Mutating a nanobody against a DALR anticodon-binding domain

The target is the DALR anticodon-binding domain-containing protein from Vulcanisaeta distributa.

Target sequence: MAEAVAVGAIRYSFLSVSPNKPLTFSWDKVLNLRQNSGPFVQYTYVRTNGILEKAGGEIPKLTQIPDSIANEERELILLLGEYPEVIARAAQELRLENIIEYVNRLSLVFNSYYEKYPVLNAEPGIREFRINLVNAVRVVLGNAMDILGIPRLRRM

Starting nanobody, numbered sequentially rather than by an antibody scheme: QVQLQESGGGLVQAGGSLRLSCAASGTTAGILAKGWYRQAPGKERELVAGIRFDGSTEYADSVKGRFTISRDNAKNTVYLQMNSLKPEDTAVYYCAVTLGDFSLDVSAADYWGQGTQVTVSS

Predicted structure:
């Protein structure tokens, strides 16, 4: 665990800068669990796994979209939809910093959303939608982390 | 689901030491915090020591300097080393884990062990 967190912090820090910019390394910044660090992204991934386990471990079949979606949910959905283009651009430009920026933003938006809106205690219909949204974040974040070489933390 | 198995409790004289173990099994990938809690007769359950995803720890004031929480992630096991035990440490000790959040509040814990009795004689 400690080694994997350290690897995540170091890889995130080096990948987060443009090739021509000075790199300033600070343990306080690279271990920040509130934003803009490998451990923050890793924490967010583990959080999504924990939420889904508390939901019963199965992703409910989503048969319809709720009549209304919160603005924060819309933002999260749109951000998830950007992922294929973020990857395509990174491959075209041979630069991973855009993926780093993406995973940080996804983590921030998701954590902000989760702090404001009930998922597991939401009304029927809404609960199933929100569980599916959490699973989408888990999948995209995990796949992006694999591309970046930031370890998925599967055990604590 | 997560299953927790505590061990290491027992009877010890004041000033002595015990080491508690808590092995977790089942679906553990989402655990962000693990903690030891205790409940003395007639009292509310309280946090004794906790350890979070990033290795940070928290201790009740009454045990600081005497108790140490640690973990072995390969074994999914958390430990509580209890030194300089006092009669007021007598309680049932519980292991618990929190998923999807790293709060160590009693109300935040998602899965609990069965508890192990620690009795400190004067």

All structures and effects on binding described here come from computational prediction, and none was measured in a laboratory.

Q: What does L32→F, in the binder's CDR1 loop, do?

A: The candidate scores far below the starting design. Leucine rests against target Y43, V46 and R47 on a helix, whereas with phenylalanine the binder cannot be placed reliably. A rigid ring may be too bulky here.

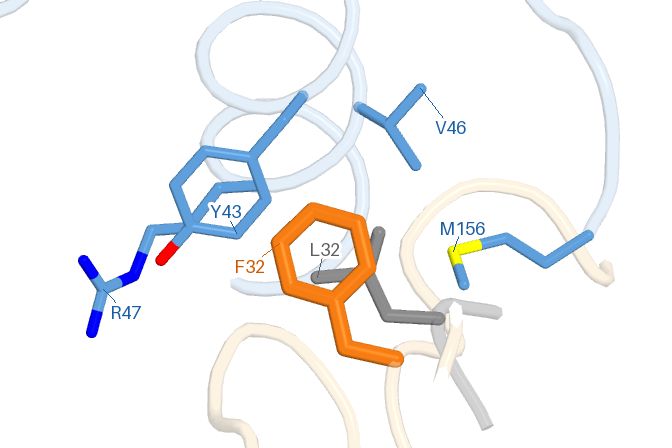
L32→F with target Y43, V46, R47 and M156, showing the old side chain in gray, the new one in orange and target residues in blue. In every panel, a dashed line is a polar contact in that particular model; the text follows the consensus of the predictions, so the two can differ.

Q: How does G30→V, also in CDR1, fare?

A: It is a far poorer predicted binder than the start. Glycine only grazes target V46, N49 and G50, and with valine no dependable binding mode emerges. The loop probably runs too close to the helix to admit a branched side chain.

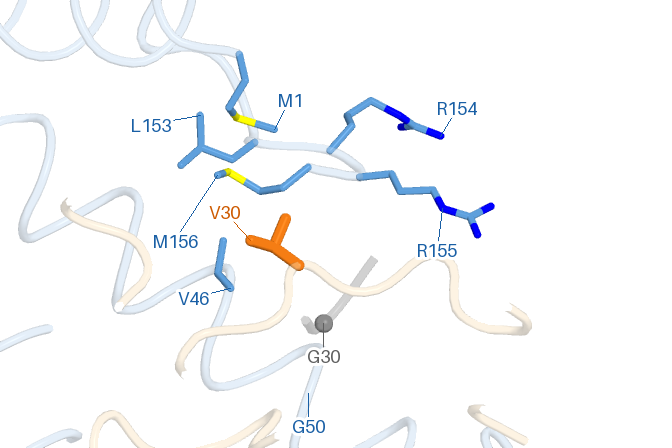
G30→V near target V46, G50 and L153 through M156.

Q: And A29→G, one step back along the loop?

A: This candidate ranks better and becomes the best design so far, so G29 is carried forward. Alanine and glycine both brush target V46, N49, L153 and R154, so the contacts do not explain the gain. Glycine's backbone freedom might let the loop settle more easily.

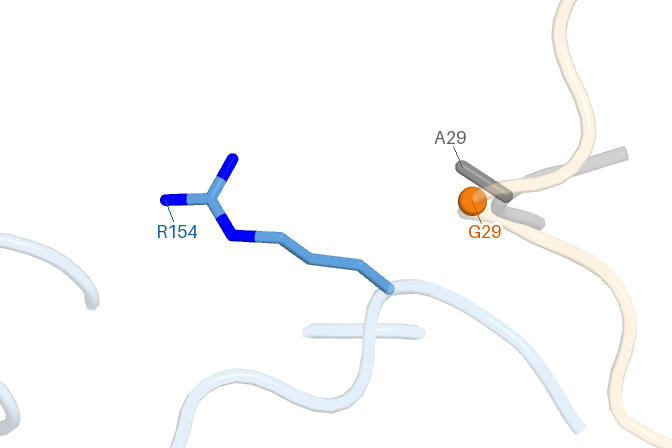
A29→G beside target R154.

Q: What follows from T27→I in CDR1?

A: It is predicted to destabilize the complex greatly. Threonine lies against target E53, which isoleucine hardly reaches. Binder T28 gains a hydrogen bond to that glutamate, but the backbone hydrogen bonds from binder Q1 to target E53 and from binder A74 to target R155 disappear. A small polar residue may suit this charged neighborhood better than a hydrocarbon.

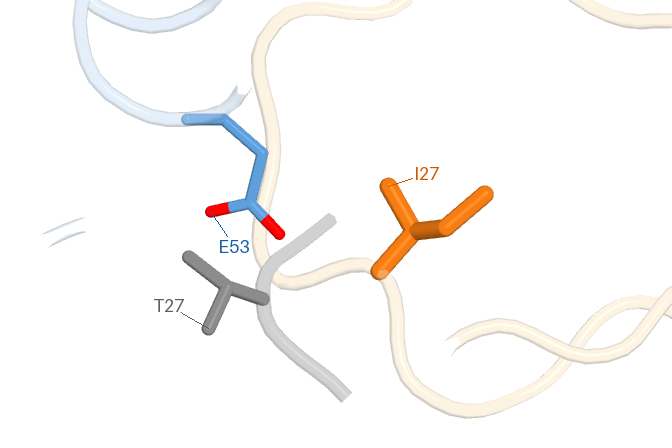
T27→I beside target E53.

Q: In CDR2, what is the effect of F53→E?

A: The candidate ranks far worse than the best design so far. Phenylalanine nestles against target L33, Y43 and L153, while glutamate leaves the binder's position uncertain. Burying a charge on this largely nonpolar patch is likely to be costly.

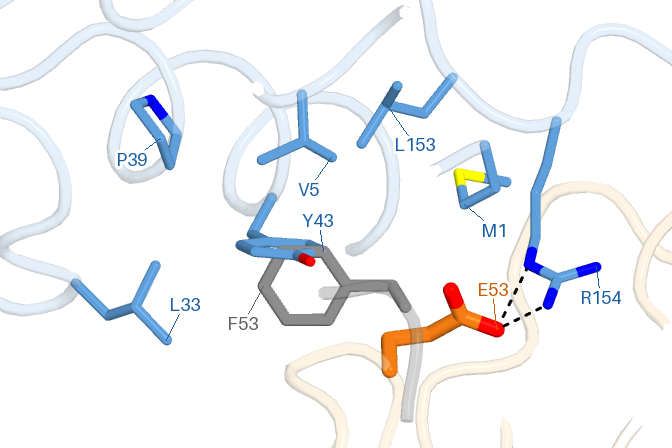
F53→E among target residues including L33, P39, Y43 and L153.

Q: How does G100→N in CDR3 compare?

A: It is expected to be a much weaker binder. The glycine backbone forms a hydrogen bond with target R47, and the asparagine version yields no trustworthy complex. That close approach may need either the absence of a side chain or a backbone shape that glycine adopts easily.

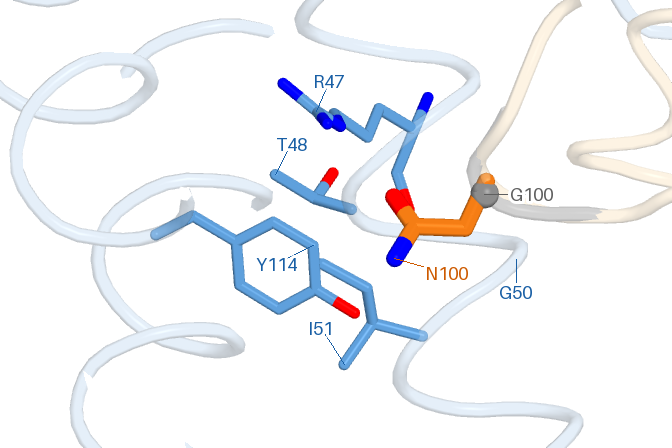
G100→N laid onto the earlier design's pose, near target R47, G50, I51 and Y114.

Q: What happens with F53→L in CDR2?

A: It ranks about level with the best design so far, which keeps F53. Leucine retains contact with target Y43 and meets M1, V46 and M156 in place of L33 and L153. Binder D54 comes to rest on target Y43 as binder L32 leaves it, and binder R71 loses target M1. Set beside the glutamate result, this suggests that nonpolar character matters more than the ring.

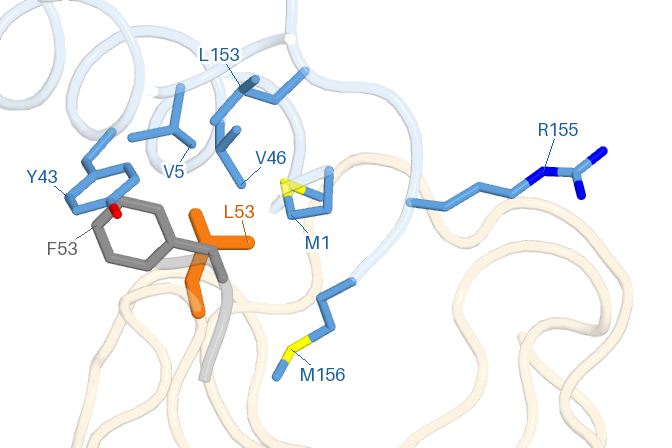
F53→L among target residues including M1, Y43, V46 and M156.

Q: What about Y111→L in CDR3?

A: This is a poorer predicted binder. Tyrosine lightly touches target E53, while leucine makes no lasting contact with the target. Backbone hydrogen bonds appear from binder G29 to target R154 and from binder L99 to target K54, so the contacts do not readily explain the decline.

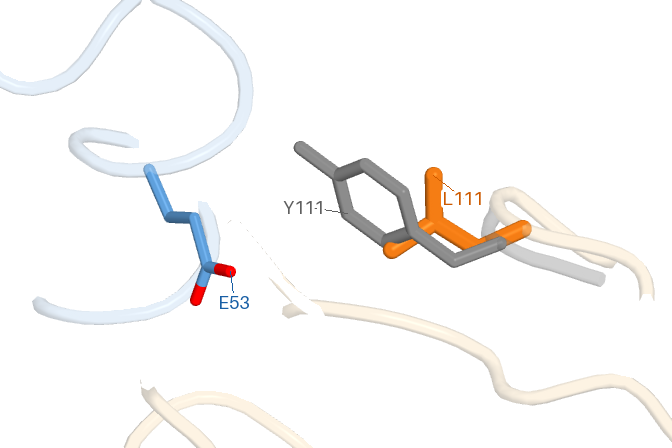
Y111→L beside target E53.

Q: How does L32→F fare now that the binder carries G29?

A: It scores far below the best design so far. Leucine's fit against target Y43, V46 and R47 again gives way to an unreliable complex. The nearby glycine apparently does not make room for a ring.

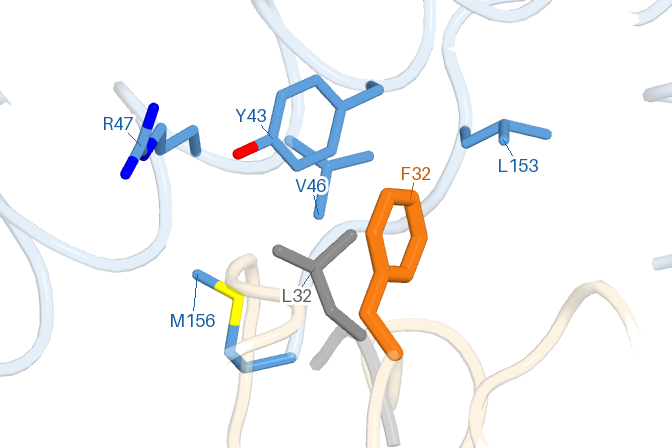
L32→F with target Y43, V46, R47, L153 and M156.

Q: What does the polar mutation L32→Q do?

A: It is expected to make a far weaker binder. Where leucine covers target Y43, V46 and R47, glutamine gives no convincing arrangement. Since the two are of similar size, polarity may be the problem here.

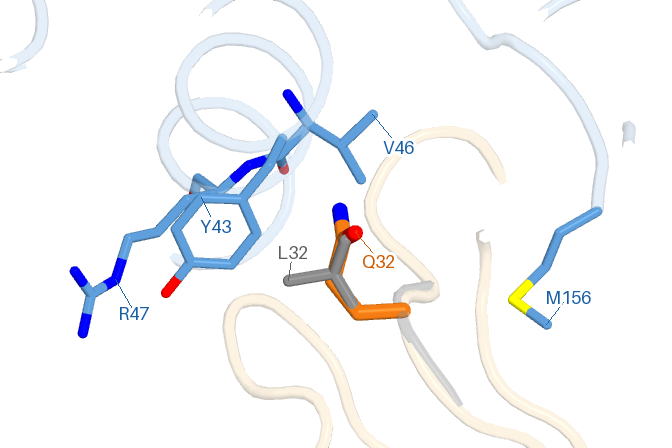
L32→Q laid onto the earlier design's pose, with target Y43, V46, R47 and M156.

Q: In CDR3, what comes of F102→D?

A: The candidate scores far above the best design so far and replaces it, carrying G29 and D102 forward. Phenylalanine leans on target Y43, whereas aspartate only skims it. Binder F53 gains contact with target M156, while binder T27 no longer packs against target E53, nor binder R71 against target M1. Removing the ring may let neighboring loops seat better, though the contacts alone do not explain so large a gain.

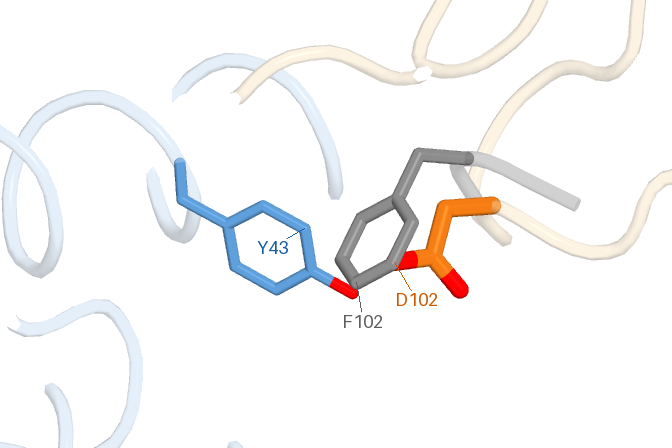
F102→D beside target Y43.

Q: On this background, how does L32→Y in CDR1 rank?

A: It ranks far worse. Leucine still sits on target Y43, V46 and R47, but the tyrosine version cannot be positioned with confidence. As with phenylalanine, the ring seems a poor match for the space.

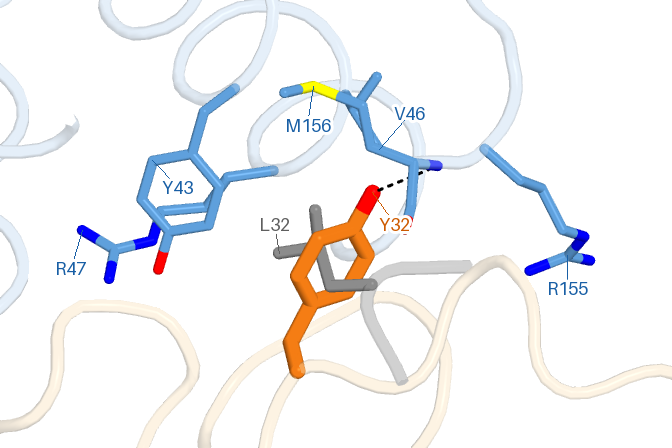
L32→Y with target Y43, V46, R47, R155 and M156.

Q: And L32→P?

A: Proline is predicted to destabilize the complex severely, with no clear binding mode replacing leucine's contacts with target Y43, V46 and R47. It is nonpolar but short, and it constrains the backbone. Together, the mutations here suggest that leucine's reach, shape and hydrophobicity all matter.

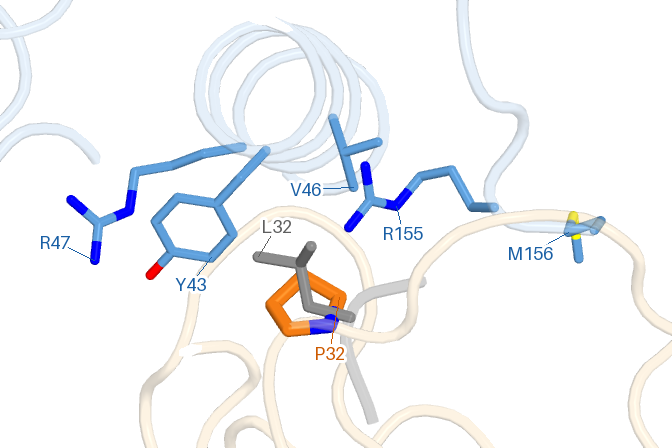
L32→P with target Y43, V46, R47, R155 and M156.

Q: What is the result of L99→K in CDR3?

A: The result is a far poorer predicted binder. Leucine lies across target G50, E53 and K54, while lysine leaves the docking in doubt. Charged residues have nonpolar stems, and leucine probably covers these. Lysine would also bring a positive charge near target K54.

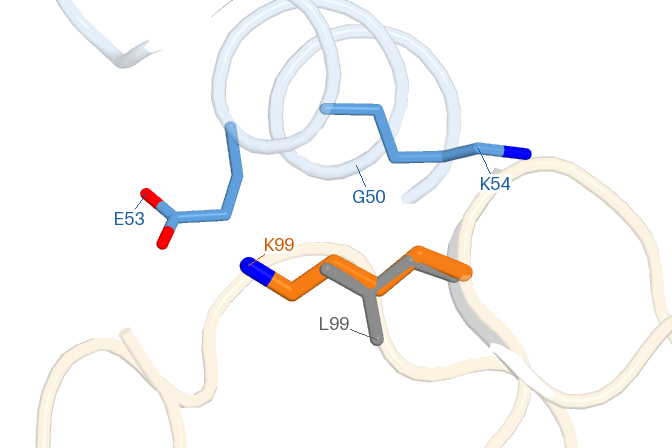
L99→K laid onto the earlier design's pose, with target G50, E53 and K54.

Q: Back in CDR2, how does F53→Q do?

A: It scores far below the best design so far. Phenylalanine now contacts target L33, Q42, Y43, L153 and M156, and glutamine produces no reliable placement. Even an uncharged polar group seems ill suited to this patch.

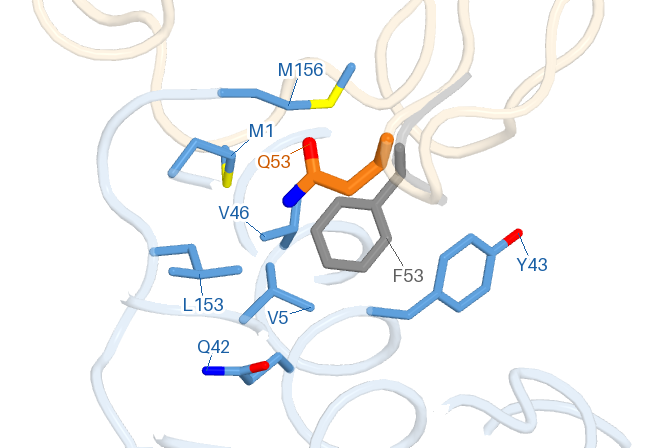
F53→Q laid onto the earlier design's pose, near target Q42, Y43, L153 and M156.

Q: What does I31→W in CDR1 change?

A: The candidate is expected to be a weaker binder. Isoleucine presses on target M156, while tryptophan meets target M1 instead. Binder F53 and N73 also lose target M156. Binder T28 gains packing and hydrogen bonds with target E53, as binder Q1 loses its backbone bond there. The large ring may shift the binder away from the target's last residue.

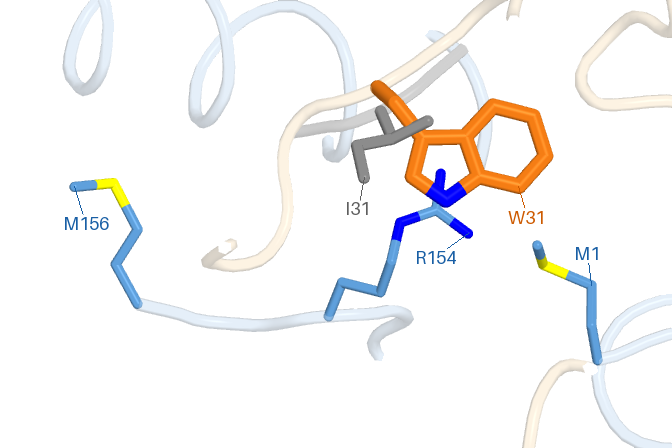
I31→W with target M1, R154 and M156.

Q: Where does L99→Q in CDR3 land?

A: It ranks far worse than the best design so far. Leucine's contacts with target G50, E53 and K54 give way to an uncertain complex. Because neutral glutamine fares badly too, lost hydrophobic packing is a likelier shared cause than lysine's charge.

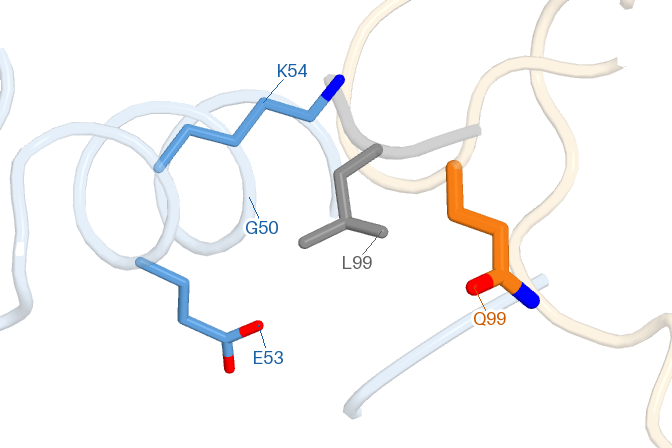
L99→Q with target G50, E53 and K54.

Q: How does G30→R in CDR1 turn out?

A: It is predicted to destabilize the complex greatly. Glycine passes lightly over target V46, N49 and G50, and arginine gives no credible docking. Valine and arginine differ sharply in chemistry, which points to lack of space as their common problem.

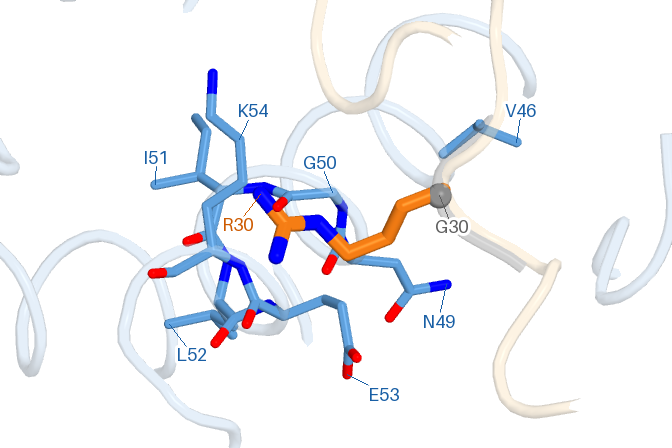
G30→R laid onto the earlier design's pose, near target V46, N49, G50 and E53.

The best design overall is A29→G + F102→D, a far better predicted binder than the start, with a confidently modelled interface.

Final sequence: QVQLQESGGGLVQAGGSLRLSCAASGTTGGILAKGWYRQAPGKERELVAGIRFDGSTEYADSVKGRFTISRDNAKNTVYLQMNSLKPEDTAVYYCAVTLGDDSLDVSAADYWGQGTQVTVSS

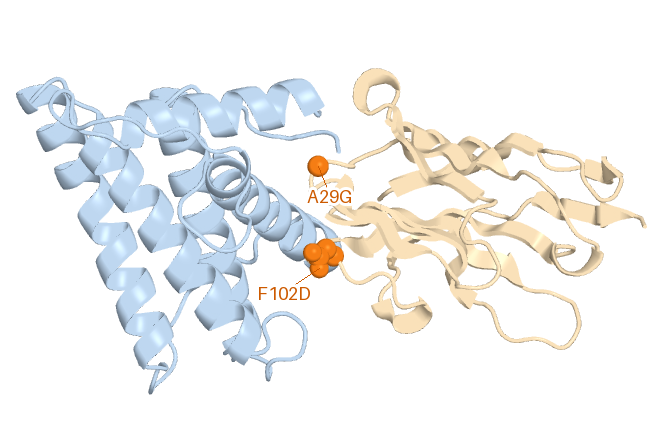
The whole final complex, with the target in pale blue, the binder in pale orange and the side chains that differ from the start as orange spheres.

Against this target, the predictions favor well-fitted hydrophobic side chains from all three binder loops. Leucine at 32 suits target Y43, V46 and R47, and leucine at 99 suits target G50, E53 and K54. Position 53 takes phenylalanine or leucine beside target Y43, and isoleucine at 31 is preferred to tryptophan beside target M156.

Polar contacts surround this core in the final model. Binder T27, Y111 and the Q1 backbone form hydrogen bonds with target E53, and the binder's G100 backbone with target R47. Binder K34 bonds to the backbone of target M156, and binder D110 forms a salt bridge with target K54, although neither of those binder positions is tested by mutation.

The predictions also favor glycine at binder positions 29, 30 and 100, and aspartate over phenylalanine at 102. They argue against polar replacements at 32, 53 or 99, aromatic rings or proline at 32, added bulk at 30 or 100, and trading T27 or Y111 for a plain hydrocarbon side chain.